Scientist: A phenylalanine on one of the target's helices lies against several side chains of our starting minibinder. The target is a 4-vinyl reductase 4VR domain-containing protein from a Thermoprotei archaeon.

Target sequence: MKTWEINRAGYRVTDYWAKASGLKGGDLAIVAFEAVKEFNWISDYEIVKFDLAKPDIMFRVWDLMDCTPFRGKEKKTTSHYFRGIVSGFISKLADKRIVFIETKCIAKGDPYCEFRTERTL

Starting binder: SKEEMKEIEEFKKEFAKELEKIIKMGDTEEGNKRFIELEKKLYEFIMKHPNHYKKIPALRLMYQLQ

Predicted complex (target, then binder):
Amino acid sequence: MKTWEINRAGYRVTDYWAKASGLKGGDLAIVAFEAVKEFNWISDYEIVKFDLAKPDIMFRVWDLMDCTPFRGKEKKTTSHYFRGIVSGFISKLADKRIVFIETKCIAKGDPYCEFRTERTL
Amino acid sequence: SKEEMKEIEEFKKEFAKELEKIIKMGDTEEGNKRFIELEKKLYEFIMKHPNHYKKIPALRLMYQLQ
Repeated sequence: MKTWEINRAGYRVTDYWAKASGLKGGDLAIVAFEAVKEFNWISDYEIVKFDLAKPDIMFRVWDLMDCTPFRGKEKKTTSHYFRGIVSGFISKLADKRIVFIETKCIAKGDPYCEFRTERTL
Repeated sequence: SKEEMKEIEEFKKEFAKELEKIIKMGDTEEGNKRFIELEKKLYEFIMKHPNHYKKIPALRLMYQLQ
């Protein structure tokens, strides 16, 4: 239930921006990342790989609010809410279920948080 | 406008403050419930300020013209 509802929030926000802008695909993804930056959820981002069809998506974010209170203090990743929102957003863009894992995290001492699509099967 | 920008900056401060509280609660039922309510407030705030939040798509289009 909770993960489902968090993913749904990202889905709903995506729908708003698609309608407001007429943008699709990677352009709409950039709007979403610029928006979370506008709300100070992250300080910056980098999209390293963006293939909706495979799918294979990899991106980095700096100073992620999910993780900054735990910078260098944890053995595990702490990006629960951001990861859910982004998964919902990307799943809407791809029209298929896409889940991200956090491969690097500032909570674990990495210089940024990095996310990559989880391979199914 | 100056008034609108003040309202936007105040919301961003309150959004960050509430999100920080939620993050510190961890992956709990109450934390998740508060996050869903915070997301609703964010959506409602964006819809309340359409001229401001239309700029985000416009900035992306400008980048594509480079």

Colleague: That is target F39. Every structure and change in binding we discuss is a prediction, not a measurement. Mutations are always in the binder, and each mutant is compared with the baseline, the best design so far.

Scientist: Does Y53F+L65N hold the target more tightly?

Colleague: Much more tightly, the predictions say, so it becomes the baseline. Binder F53 keeps tyrosine's contact with target F39 while shedding the hydroxyl, which may suit that nonpolar neighbour. Binder L65 had no stable partner, and N65 only grazes target K19 through G22. The binder also shifts, bringing its Y43 onto target W17. Neither mutation can take sole credit.

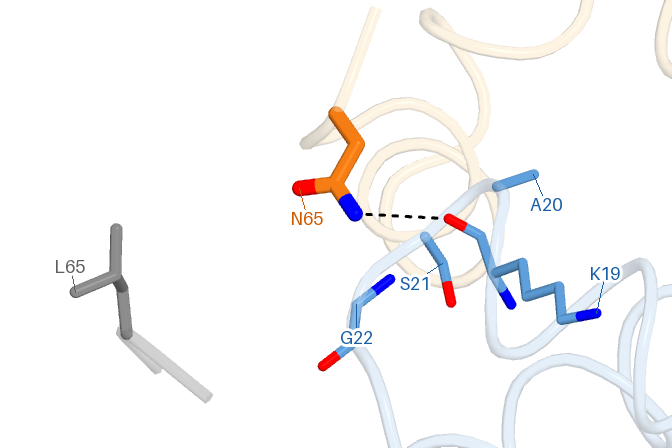
L65N near target K19, A20, S21 and G22, with the old binder laid onto the new pose, the old side chain gray, the new one orange and target residues blue. Dashes in these pictures mark polar contacts in a single prediction; only those that persist from model to model count as bonds in the text.

Scientist: How is binding affected by K12R+F53I?

Colleague: Negatively, in the model. Binder K12 forms a salt bridge with target E38, which arginine loses despite keeping the charge. Binder I53 leaves target F39 for W17 and V31 as the pose moves. Either change could be costly.

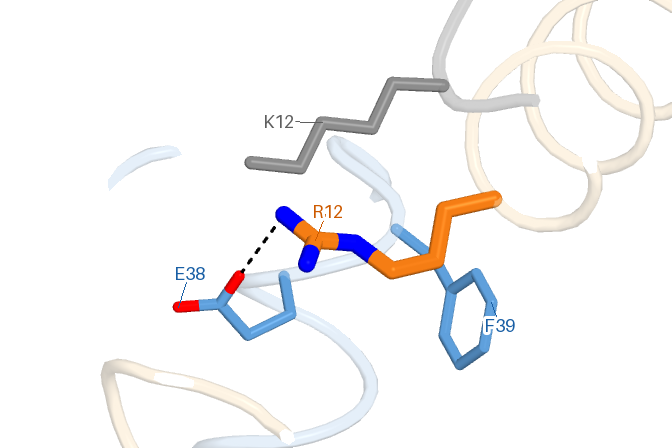
K12R beside target E38 and F39.

Scientist: Does E29S+L59F enhance binding?

Colleague: No, predicted binding is about the same. Binder E29 only brushed target K2, so serine gives up little. Binder L59 rests against target V31, E34 and A35, while the bulkier phenylalanine keeps only A35. The baseline stays.

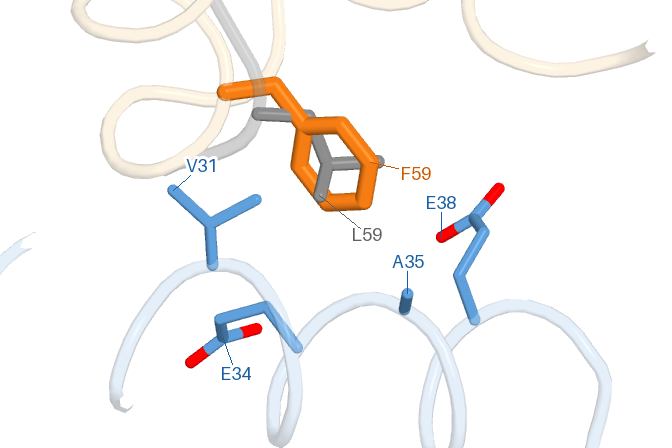
L59F among target V31, E34, A35 and E38.

Scientist: Should F11I+L61P go into affinity maturation?

Colleague: It's optional, as computed binding seems unaffected, and the baseline stands. Binder position 11 loses target F39, while proline keeps leucine's contact with target L23. New contacts from binder M47 and M62 to target A20 may compensate.

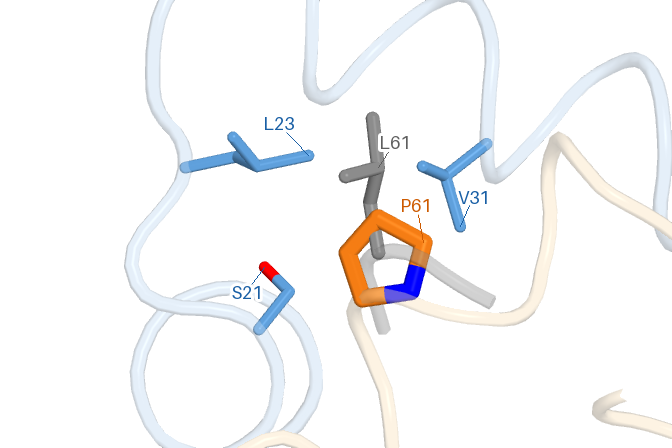
L61P near target S21, L23 and V31.

Scientist: Does L59K+N65L tighten the grip?

Colleague: Seemingly not; the modelled grip loosens. Lysine abandons leucine's place on target V31, E34 and A35 and just skims E38, so a charged side chain may fit that patch poorly. The restored binder L65 reaches target G26, I30 and I47 in a shifted pose, but binder Y43 loses target W17.

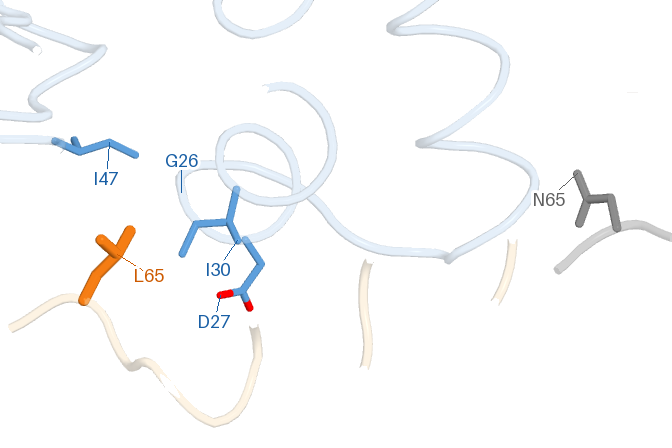
N65L near target G26, D27, I30 and I47, with the old binder laid onto the new pose.

Scientist: What does I36G+F45Y do to binding?

Colleague: It's predicted to weaken it. Glycine removes the side chain that lay against target E5 and A9, and may destabilize the binder's second helix. Tyrosine at binder position 45 loses phenylalanine's contact with target F39, and the pose shifts.

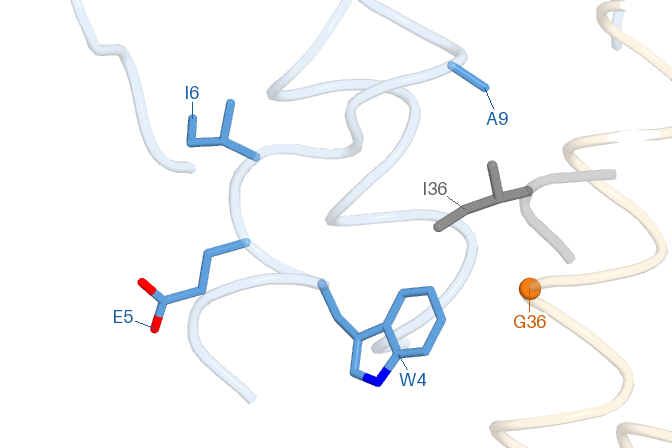
I36G near target W4, E5, I6 and A9.

Scientist: Does E39D+F53M improve binding?

Colleague: No, it reduces computed binding. Binder E39 leans on target I85, whereas the shorter aspartate hardly reaches it. Binder M53 still meets target F39, though a flexible chain may be a poorer partner than an aromatic ring.

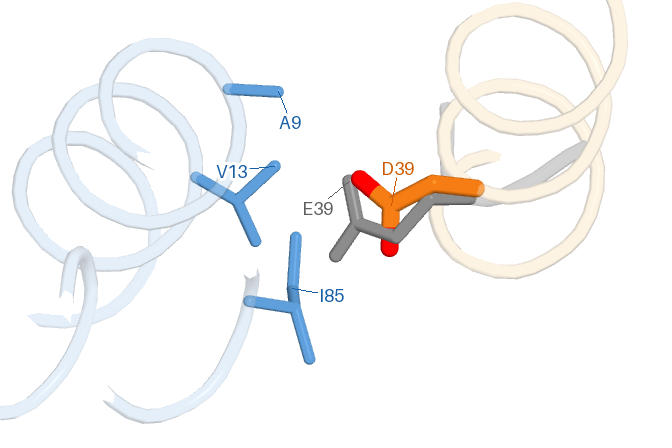
E39D near target A9, V13 and I85.

Scientist: Is K12Y+D27E worth taking into maturation?

Colleague: It's optional; predicted binding hardly moves, so we keep the baseline. Binder Y12 replaces the salt bridge to target E38 with a hydrogen bond and still lies against E38 and F39. That suggests reaching E38 matters more than carrying a charge. Binder E27 touches target H80 as aspartate did.

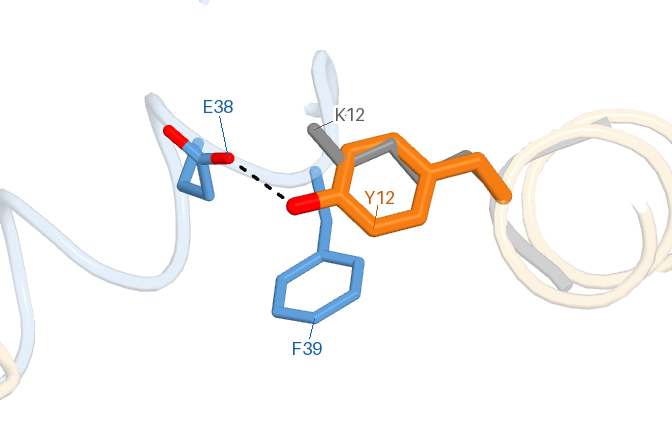
K12Y beside target E38 and F39.

Scientist: Does F11L+M62F hold on more tightly?

Colleague: Seemingly not; its predicted hold weakens. Binder L11 loses target F39, while F62 keeps methionine's contacts with target W17 and V31 and adds S21. F11I lost the same contact in a neutral mutant, so that loss isn't a sufficient explanation.

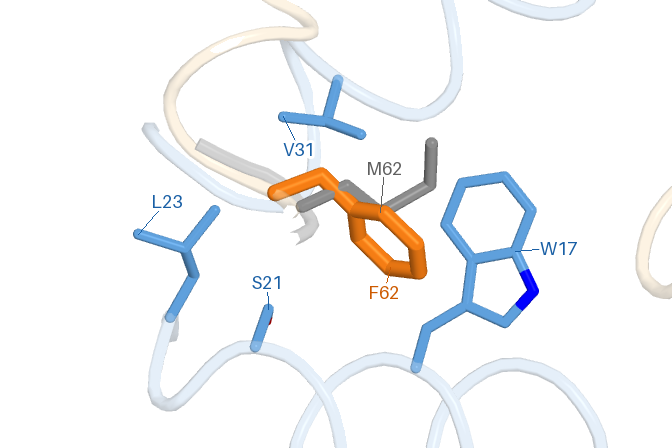
M62F among target W17, S21, L23 and V31.

Scientist: How does binding respond to I22M+Q64D?

Colleague: Negatively, by prediction. Binder M22 stays on target Y81 and adds a hydrogen bond through its backbone, but binder N32 loses its own backbone bond to Y81. Aspartate also gives up glutamine's hydrogen bond to the backbone of target S21. The pair doesn't tell us which loss matters.

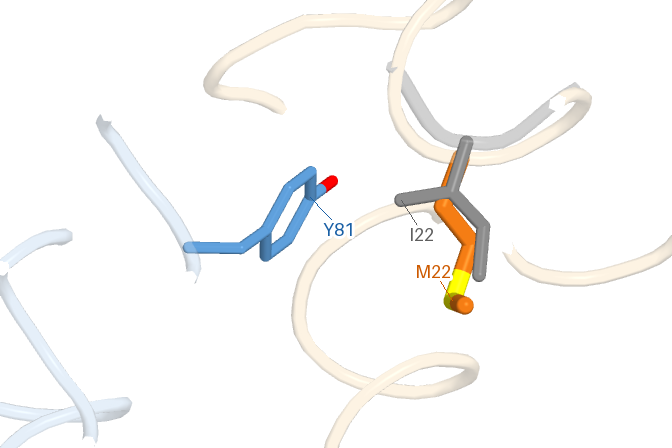
I22M beside target Y81.

Scientist: Does D27E+I56M enhance binding?

Colleague: No, modelled binding is essentially unaltered, as is the baseline. Binder position 27 stays on target H80 and position 56 on target E38. Backbone hydrogen bonds from binder G31 and N32 to target Y81 disappear at no evident cost.

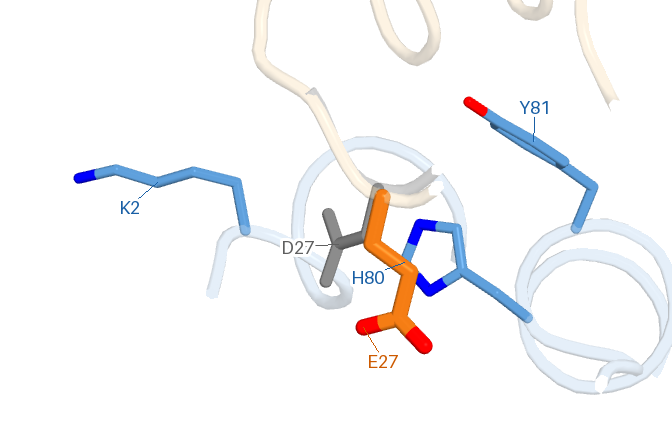
D27E near target K2, H80 and Y81.

Scientist: Should K21E+Q64Y go into the maturation round?

Colleague: Yes; it's predicted to boost binding greatly, and it becomes the baseline. Binder position 21 has no lasting target contact before or after, and Y64 drops glutamine's bond to target S21 without finding a new partner. Elsewhere, binder I23 settles against target W41 and Y81, and binder N32 hydrogen-bonds to target N7. The benefit may be indirect, since the mutated residues' own contacts don't explain it.

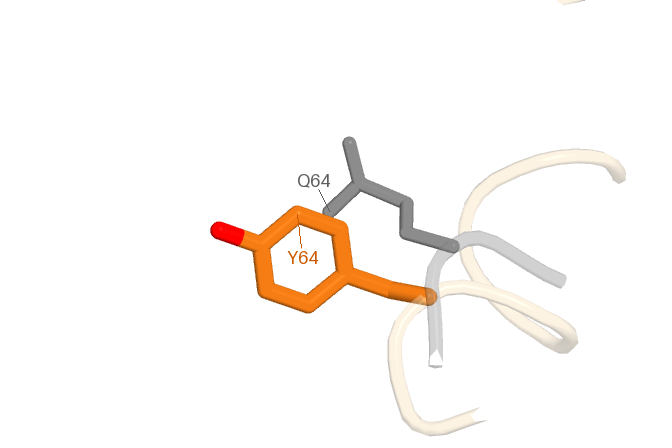
Q64Y, with the old binder laid onto the new pose and no target residue close enough to be drawn.

Scientist: Does D27L+K40V grip more tightly?

Colleague: Seemingly not; the computed grip stays similar, so neither is carried forward. Binder D27 now only grazes target N7 and Y81, and leucine reaches T3 and W4 instead. Binder V40 keeps lysine's contact with target Y16, which apparently doesn't need the charge.

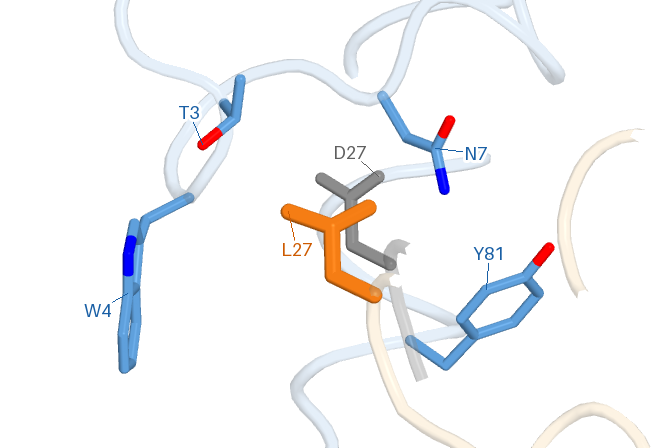
D27L near target T3, W4, N7 and Y81.

Scientist: How is binding affected by A16K+R60Q?

Colleague: Very negatively, in the prediction. Binder K16 presses against target M65, which alanine only brushed, and position 60 stays off the target. Binder I23 loses target W41 and Y81, and binder N32 loses target N7. Perhaps the longer side chain disturbs the fit at that end.

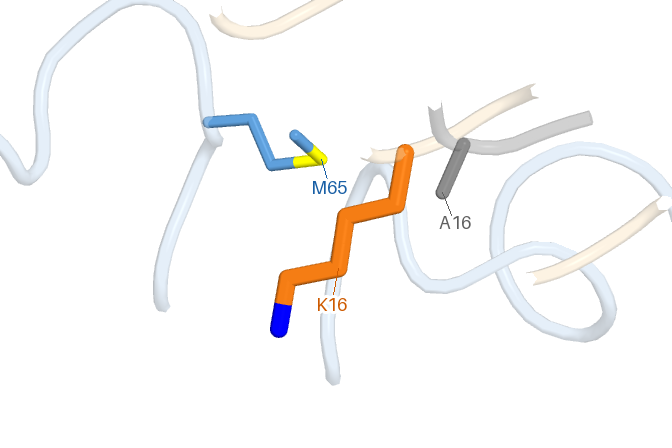
A16K beside target M65.

Scientist: Does L42I+I46L strengthen binding?

Colleague: No, it lowers predicted binding. Binder position 42 keeps target W17 and F39, and position 46 adds W17 to its F39 contact. Yet hydrogen bonds from binder N32 to target N7 and from binder Y43 to target S21 disappear. These side chains are isomers, so their shape probably matters.

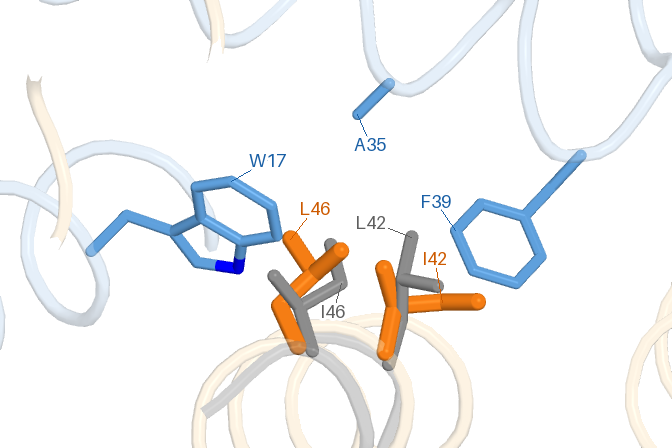
L42I and I46L near target W17, A35 and F39.

Scientist: Does F11I+E44D belong in the maturation round?

Colleague: No; it's expected to undermine binding severely. Binder position 11 again loses target F39, and position 44 loses a faint touch on target Y16. F11I was tolerated with another partner on an earlier baseline, so E44D or the changed context may be responsible. Aspartate favors helices less than glutamate does, but the contacts leave the size of the drop unexplained.

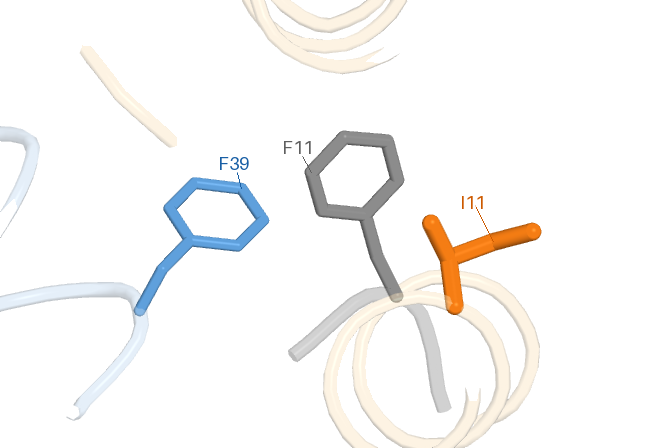
F11I beside target F39.

Scientist: Does L42I+E44I hold the target more tightly?

Colleague: Seemingly not; the modelled grip loosens sharply. Binder I42 keeps target F39 but trades W17 for W41, and I44 loses glutamate's slight contact with target Y16. Binder I23 again leaves target W41 and Y81, and binder N32 leaves target N7. Both new side chains branch close to the backbone, which may strain the helix.

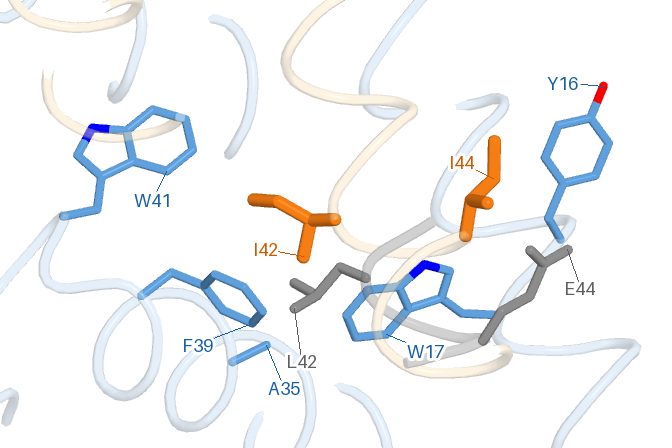
L42I and E44I near target Y16, W17, A35, F39 and W41.

Scientist: What happens to binding with K12M+K40W?

Colleague: It's predicted to fall steeply. Binder M12 keeps target F39 but cannot form the salt bridge to E38. Binder W40 keeps target Y16 and adds V13, while binder I36 loses V13 and binder Y43 loses its bond to target S21. Crowding by tryptophan may compound the loss of E38.

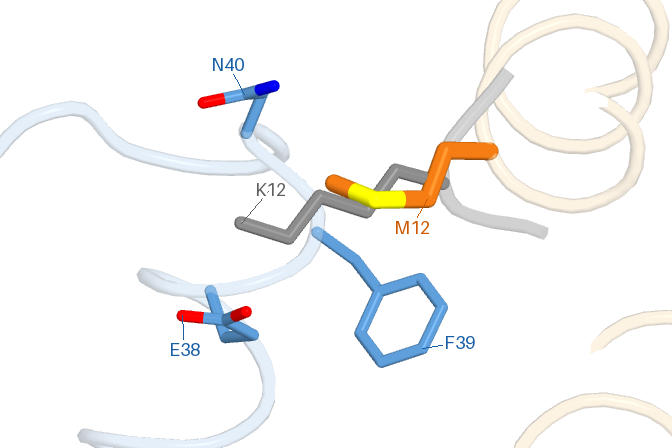
K12M near target E38, F39 and N40.

Scientist: Which design is best overall?

Colleague: The one carrying Y53F+L65N+K21E+Q64Y. It's predicted to bind far better than the start, with a confidently modelled interface.

Final binder: SKEEMKEIEEFKKEFAKELEEIIKMGDTEEGNKRFIELEKKLYEFIMKHPNHFKKIPALRLMYYNQ

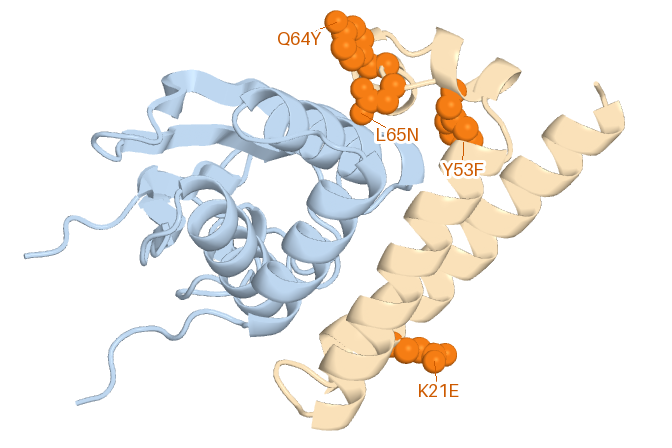
The final complex, with the target pale blue, the binder pale orange and side chains that differ from the start as orange spheres.

Scientist: So what does this target want from a binder?

Colleague: The predictions favor a broad nonpolar face around its aromatic residues. Binder F11, F15, L42, I46 and F53 surround target F39. Binder L19, I22, I23 and F35 cover the region of target W41, M65 and Y81, and I36 lies over target A9 and V13. Binder Y43 and M62 meet target W17, while L59 covers target V31 and A35.

They also favor a few polar anchors: lysine or tyrosine at binder position 12 to reach target E38, binder N32 for target N7 and Y81, and binder Y43 for the backbone of target A20 and S21. Binder position 27 appears tolerant.

Since the mutations came in pairs, the cautions are inferences. The predictions discourage losing the link from position 12 to target E38, replacing F53 or E44, shortening I36 or E39, switching L42 to isoleucine, putting lysine at 16 or 59, and putting tryptophan at 40. They favor side chains that preserve the fit of the whole face over ones that merely add a local contact.